# Minibinder variants against Acidiphilium cryptum ribonuclease H

Target, ribonuclease H: MASEPGGLVEIWTDGGCKPNPGAGGWAAVLRFGAAEREMSGAERETTNNRMELTAAAAALEALKRPCRVKLHTDSEYLRNGITRWHTGWVRRNWRNAQGDPVANYELWQRVLAAAKPHEIEWIWVRGHAGDPMNERVDQLATAAREAMLREPAETSTARR

Starting binder: MRRRRLSAEEREALAAENLRRYRSLPPAERARYLRLVAEEYGGIDDDGNEYPPSNPAPDSPAGLLLRRVREAQQ

Structure prediction before any mutation:
């Protein structure tokens, strides 16, 4: 059986919302060697930024052991949080200067926790640059949102 | 291309669309919707500090929406 923790996992994520705020979807494709896995989900009232964070968190949480990861995203929000903002947020216990919680702090905490076991290279792509994998994950996110919208809202919200 | 700052016209268009969405929601859901708008469009400085949902940047789509909501309630 496998005697070493994982090899390279390639991940592509996307999330979007139309209108924004409004109905959103997210998706990820995970690739390990020749194997691939697709993941997706949707929420009726969300934002672009929340869907981008959800996609990244869900993809990283799907990894069952520490991996080397290349994670591709076109989210500037995720880029700025990972590369510039989160250390200050952690230092200030997720509060801004006014003492209010940082926007989306629970999703940020989820992303950071999911990322922690892994060695991640974040690949910041420009949106709509024609990359086939970015287009694929965009289509999966859109499909998830559209599938949700075909379902009655009472069914999806009635379970309390 | 790189993410650009929204024009004044684009901010007004977003605020108008968000106002239509706000008004289409049951009253019980409207406060959550305003928080989502503020979190998405309220502004973040280089240190990641955000304007609070009750006081988003005035010329942001969230600030424009909040002003219009307050004016409609007068």
């Amino acid at each position: 059986m496998a005697s070493e923790p994982g090899g390279l996992v390639e991940i592509w994520t996307d999330g979007g919302c139309k209108p924004n705020p409004g109905a959103g979807g997210w998706a990820a494709v995970l690739r390990f060697g020749a194997a691939e896995r697709e993941m997706s989900g949707a929420e009726r009232e969300t934002t672009n930024n929340r869907m981008e964070l959800t996609a990244a968190a869900a993809a990283l949480e799907a990894l069952k052991r520490p991996c080397r990861v290349k994670l591709h995203t076109d989210s500037e929000y995720l880029r700025n949080g990972i590369t510039r903002w989160h250390t200050g947020w952690v230092r200030r216990n997720w509060r801004n200067a006014q003492g209010d919680p940082v926007a989306n702090y629970e999703l940020w905490q989820r992303v950071l926790a999911a990322a922690k076991p892994h060695e991640i290279e974040w690949i910041w792509v420009r949106g709509h640059a024609g990359d086939p994998m970015n287009e694929r994950v965009d289509q999966l996110a859109t499909a998830a949102r559209e599938a949700m919208l075909r379902e009655p809202a009472e069914t999806s919200t009635a379970r309390r | 291309m790189r993410r650009r700052r929204l024009s004044a016209e684009e901010r007004e268009a977003l605020a108008a669309e968000n106002l239509r969405r706000y008004r289409s929601l049951p009253p019980a859901e409207r406060a959550r919707y305003l928080r989502l708008v503020a979190e998405e469009y309220g502004g973040i400085d280089d240190d990641g500090n955000e304007y609070p949902p009750s006081n988003p940047a005035p010329d942001s789509p969230a600030g424009l929406l909040l002003r219009r909501v307050r004016e409609a309630q007068q």

All structures and outcomes below were predicted computationally, and none was confirmed by experiment.

## The second helix and the loops

The first variant had arginine in place of Glu29 and glutamate in place of Asn49, and its estimated affinity was higher than that of the starting binder. Neither original residue had held a steady contact. Arg29, in the second helix, formed a salt bridge with target Glu45, while Glu49, in the following loop, paired with target Arg92 and hydrogen-bonded to the target's Ala97 backbone. Either charge match may have helped, and both changes were carried forward.

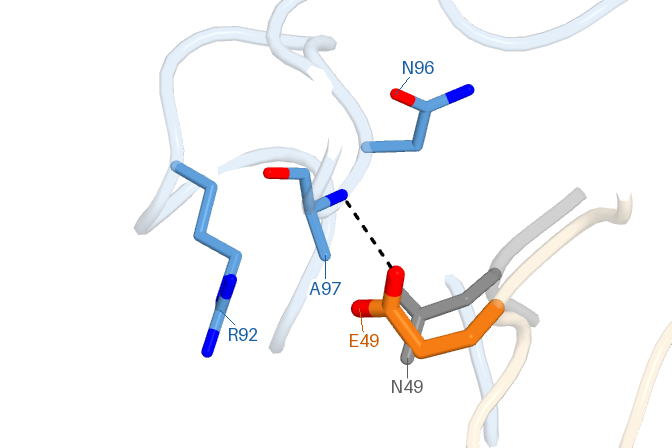
Glutamate in place of Asn49 near target Arg92 and Ala97, with the old side chain gray, the new one orange and target residues blue. The close-ups each come from a single predicted structure, whose polar contacts are dashed; the text counts only contacts that most of the models share.

With phenylalanine in place of Leu36, glutamate in place of Asp46 and aspartate in place of Glu49, the interface was predicted to weaken. Phe36 touched more of the target than leucine had, but the shorter Asp49 lost both links made by glutamate, and position 46 lost its backbone hydrogen bond to target Trp85. These losses may have outweighed the extra packing, and the variant was dropped.

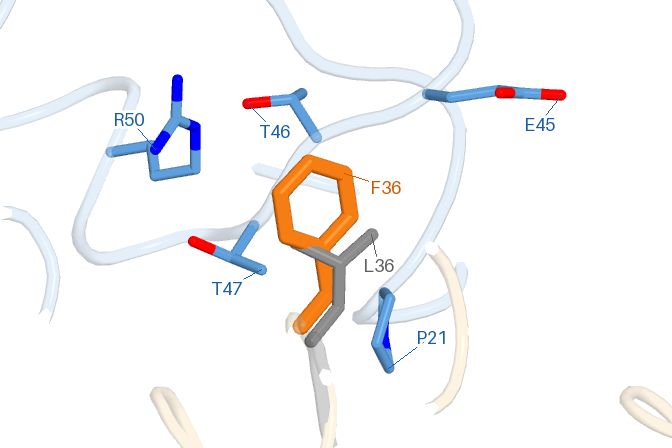
Phenylalanine in place of Leu36, with target Pro21, Glu45, Thr46, Thr47 and Arg50.

Leucine in place of Met1, with glutamine in place of Arg2, was predicted to be binding-neutral and was not kept. Leu1 only grazed target Glu76, and Arg2's salt bridge to that residue disappeared at no evident cost.

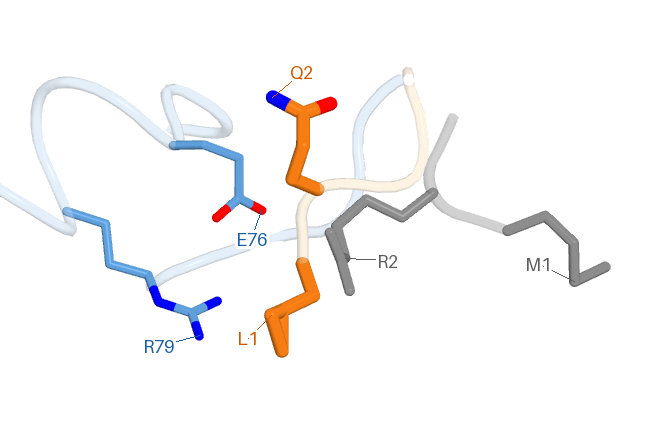
Leucine in place of Met1 and glutamine in place of Arg2, overlaid near target Glu76 and Arg79.

Glutamine in place of Glu50 gave an estimated affinity above that of the running best. This loop residue still lay against target Val102 and Ala103, kept its hydrogen bond to the latter's backbone, and added one from its own backbone to target Asn96. Removing a charge may have suited this largely nonpolar patch. Gln50 was carried forward.

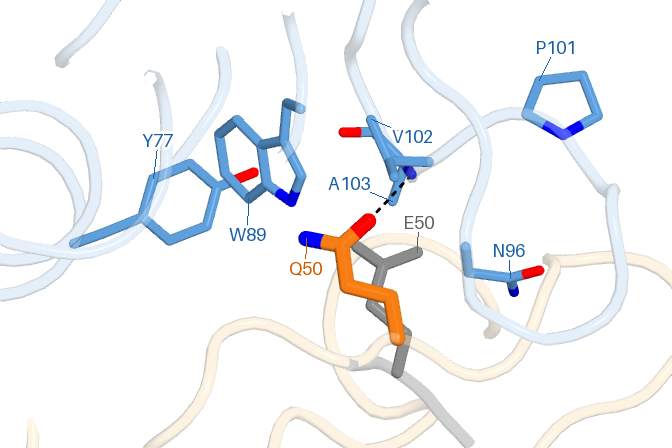
Glutamine in place of Glu50, with target Asn96, Val102 and Ala103.

Under phenylalanine in place of Asn18, glutamine in place of Glu40 and proline in place of Gln50, the modelled interface became stronger. Phe18, in the first helix, rested on target Pro21, which asparagine had only brushed. Gln40 retained hydrogen bonds to target Thr47 and Asn49 but lost those to Asn20 and the Asn48 backbone. Pro50 traded its polar contacts for packing on target Trp85, where the binder's Glu49 now also settled. Added nonpolar contact plausibly helped, although no single change could be credited. This became the running best.

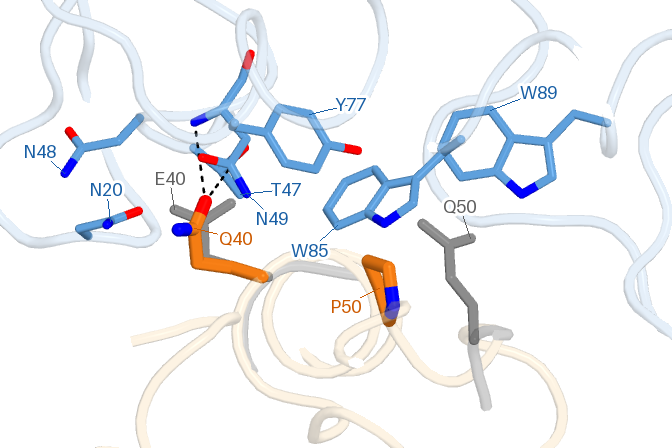
Glutamine in place of Glu40 and proline in place of Gln50, with target Asn20, Thr47, Asn49 and Trp85.

Tyrosine in place of Arg3 was computed to be neutral for binding. It removed a positive charge near target Arg84 and packed against target Glu76 and Trp85. The contacts did not explain the lack of benefit, and Arg3 stayed.

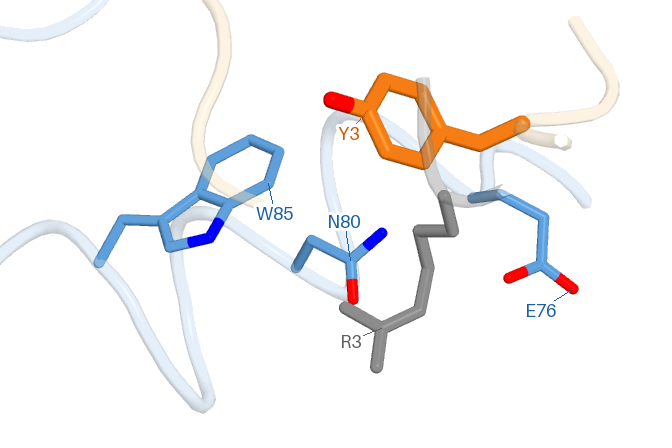
Tyrosine in place of Arg3, overlaid near target Glu76, Asn80 and Trp85.

## Around target Pro21 and Trp85

The variant with leucine in place of Phe18 and aspartate in place of Pro50 had an estimated affinity far below that of the running best. Leu18 hardly reached target Pro21. Asp50 hydrogen-bonded to target Asn96 and Ala103, but the binder shifted, and positions 49 and 50 both left target Trp85. A charge replacing the rigid proline may have unsettled the loop. Both changes were discarded.

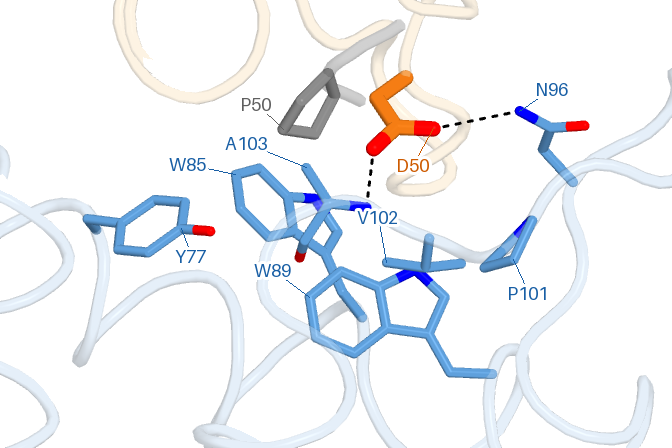
Aspartate in place of Pro50, with target Trp85, Asn96 and Ala103.

With isoleucine in place of Phe18, the predicted interface became neither stronger nor weaker. Ile18 made no lasting contact, while the binder's Tyr41 took up packing on target Pro21. Phe18 was retained but appeared dispensable, making Asp50 the likelier cause of the preceding loss.

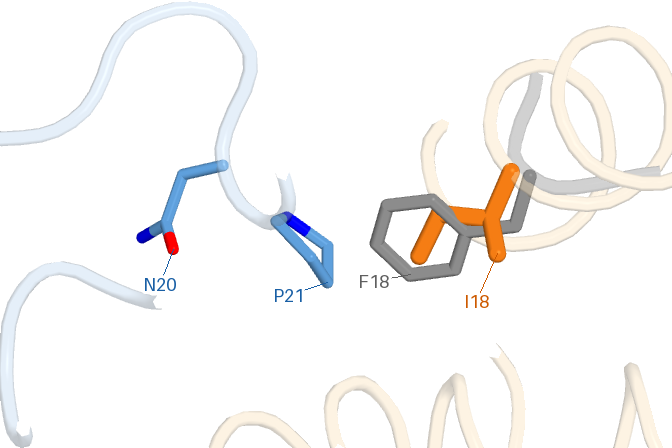
Isoleucine in place of Phe18, with target Asn20 and Pro21.

Aspartate in place of both Tyr33 and Tyr41, with alanine in place of Glu39, was a large predicted loss for binding and was rejected. Tyr33 had covered target Pro21, Glu39 had paired with target Arg50, and Tyr41 had both packed against and hydrogen-bonded to target Asn20. The variant could not be placed reliably on the target, so its contacts were unknown. Stripping two rings and a salt bridge from one helix probably removed too much support.

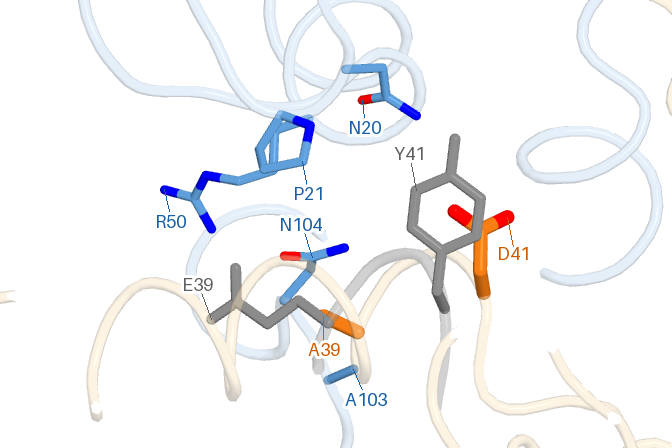
Alanine in place of Glu39 and aspartate in place of Tyr41, with target Asn20, Pro21 and Arg50.

The variant with proline in place of Arg3 and asparagine in place of Gln40 had a lower estimated affinity than the running best and was set aside. Pro3 stayed clear of the target. Asn40 still hydrogen-bonded to target Thr47 and Asn49 but no longer reached Asn20 or the Asn49 backbone. Being one methylene shorter may have mattered, though an effect of the proline was not excluded.

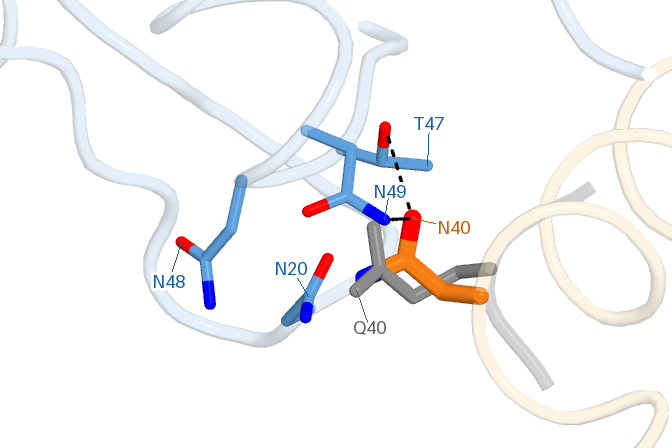
Asparagine in place of Gln40, with target Asn20, Thr47, Asn48 and Asn49.

Under valine in place of Arg2 and lysine in place of Gly48, the modelled interface kept about the same strength. Val2 lost a marginal contact with target Glu76, and Lys48, like glycine, only skimmed target Trp85. Neither was adopted.

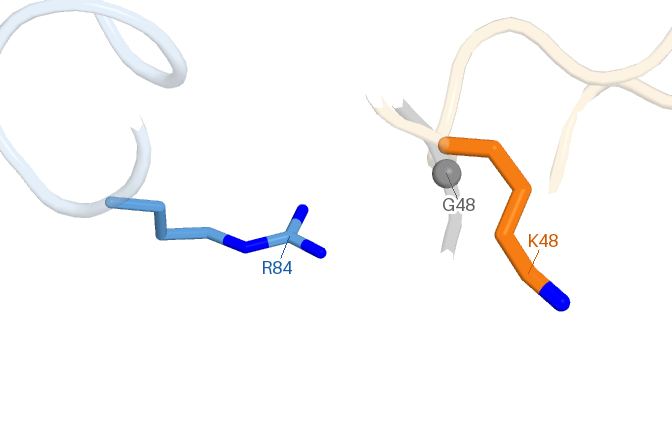
Lysine in place of Gly48, with target Arg84.

Glutamine in place of Arg21, phenylalanine in place of Tyr41 and alanine in place of Pro50 together made a predicted loss for binding. Gln21 loosened the contact with target Pro19, and Ala50 no longer rested on target Trp85. Phe41 packed on target Asn20 and Pro21 but, lacking a hydroxyl, lost the hydrogen bonds to Asn20. Any of these could have contributed, and none was kept.

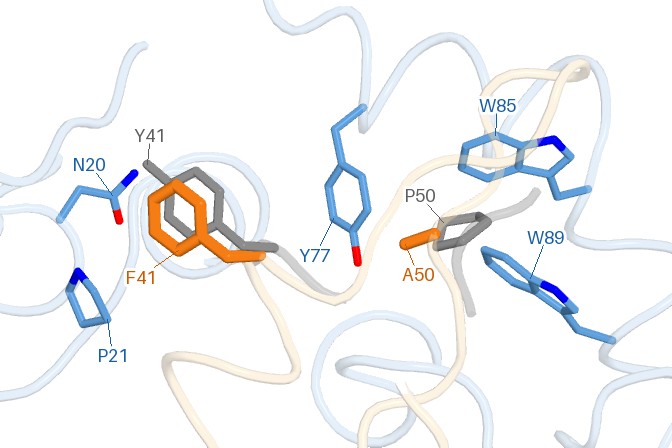
Phenylalanine in place of Tyr41 and alanine in place of Pro50, with target Asn20, Pro21 and Trp85.

## Polar contacts and the loop's edge

The variant with aspartate in place of Gly48 and arginine in place of Ser54 had an estimated affinity close to that of the running best. Asp48 remained peripheral, while Arg54 turned a glancing contact with target Asp100 into a salt bridge. Exposed charge pairs often contribute little, which may have applied here. The running best stood.

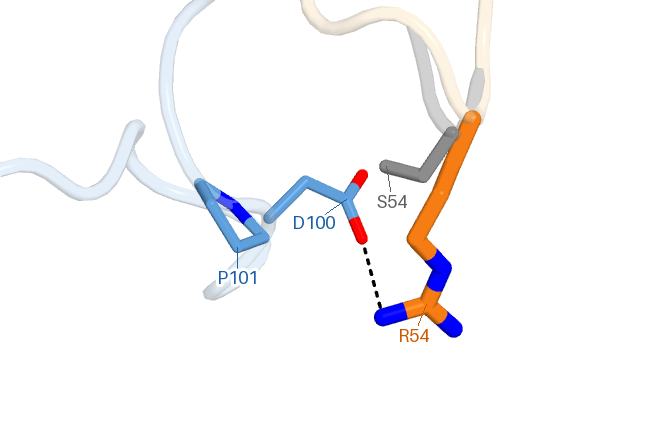
Arginine in place of Ser54, with target Asp100 and Pro101.

With glutamine in place of Arg29, glutamate in place of Gln40 and aspartate in place of Glu49, the interface was predicted to be about as strong as before. Gln29 gave up the salt bridge to target Glu45, while Glu40 regained hydrogen bonds to target Asn20 and the Asn48 backbone. Asp49 exchanged packing on target Trp85 for a hydrogen bond to it and a salt bridge with target Arg84. Gains and losses may have cancelled, and the changes were not retained.

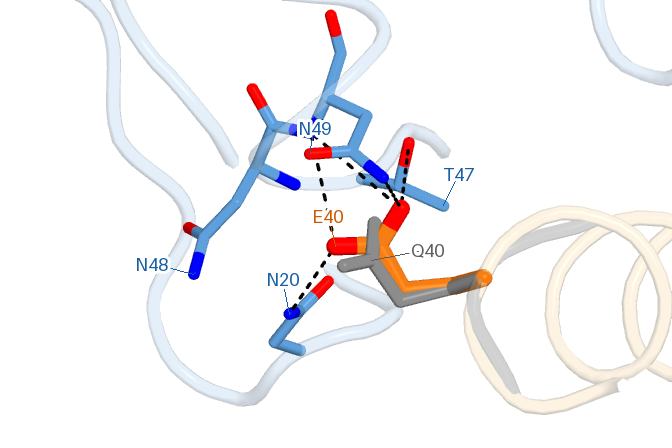
Glutamate in place of Gln40, with target Asn20, Thr47, Asn48 and Asn49.

Asparagine in place of Gly48, with glutamine in place of Glu49, was computed to be binding-neutral and was not adopted. The backbone of Asn48 hydrogen-bonded to target Trp85, and Gln49 packed on that ring as glutamate had. The charge at position 49 thus seemed unnecessary in this loop arrangement.

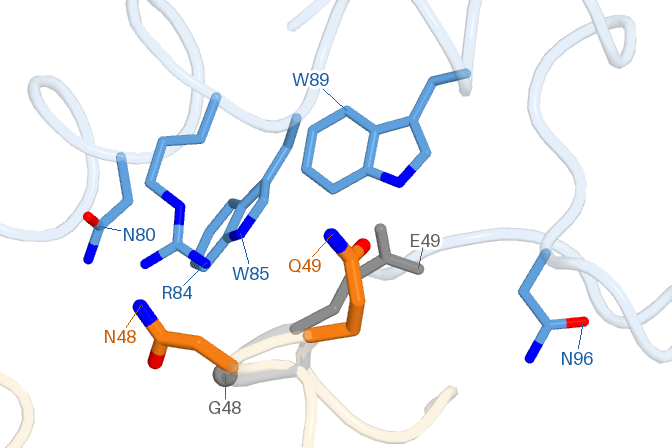
Asparagine in place of Gly48 and glutamine in place of Glu49, with target Arg84 and Trp85.

Leucine in place of both Arg3 and Pro52 left the estimated affinity near that of the running best. Leu3 made no stable contact, and the binder's Arg4 instead approached the like charge of target Arg84. Leu52 extended proline's contact with target Asp100 to Asn96 and Pro101, without evident benefit. Neither change was kept.

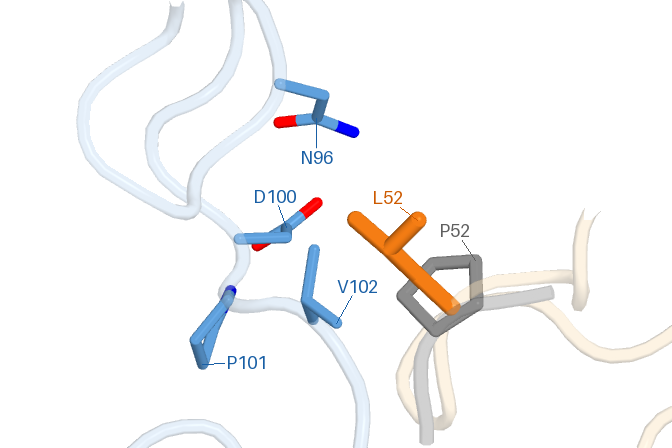
Leucine in place of Pro52, with target Asn96, Asp100, Pro101 and Val102.

## The interface as a whole

The best design carried Phe18, Arg29, Gln40, Glu49 and Pro50. Its interface was modelled with confidence, and its predicted binding was far stronger than that of the starting binder.

Final binder: MRRRRLSAEEREALAAEFLRRYRSLPPARRARYLRLVAEQYGGIDDDGEPYPPSNPAPDSPAGLLLRRVREAQQ

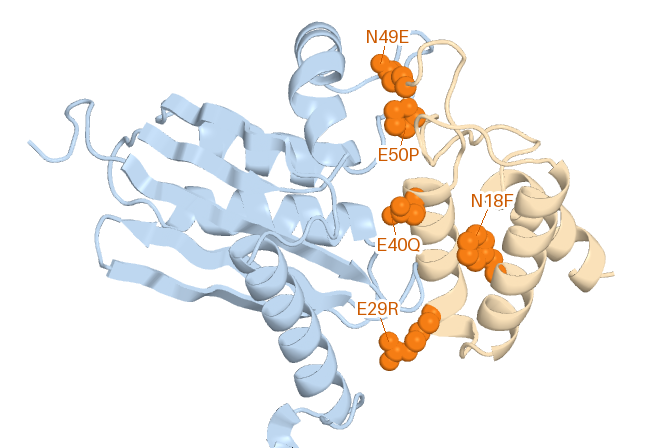
The final complex, with the target pale blue, the binder pale orange and side chains differing from the start as orange spheres.

The predictions favored a second helix that covered target Pro21 with nonpolar side chains (Tyr33, Leu36 and Val37) and met target Glu45 and Arg50 with opposite charges (Arg29, Arg32 and Glu39). They also favored tyrosine at binder position 41, hydrogen-bonding to target Asn20, and glutamine or glutamate at 40, long enough to span target Asn20, Thr47 and Asn49. In the loop, they favored an uncharged residue at 50, with proline against target Trp85 in the best design, while 49 tolerated several polar side chains.

Changes at binder positions 1–3, 48, 52 and 54 brought no predicted gain, even when they added contacts. The changes to avoid, each seen only in combination with others, were aspartate or alanine at 50, a shorter side chain at 40, and loss of the tyrosines at 33 and 41.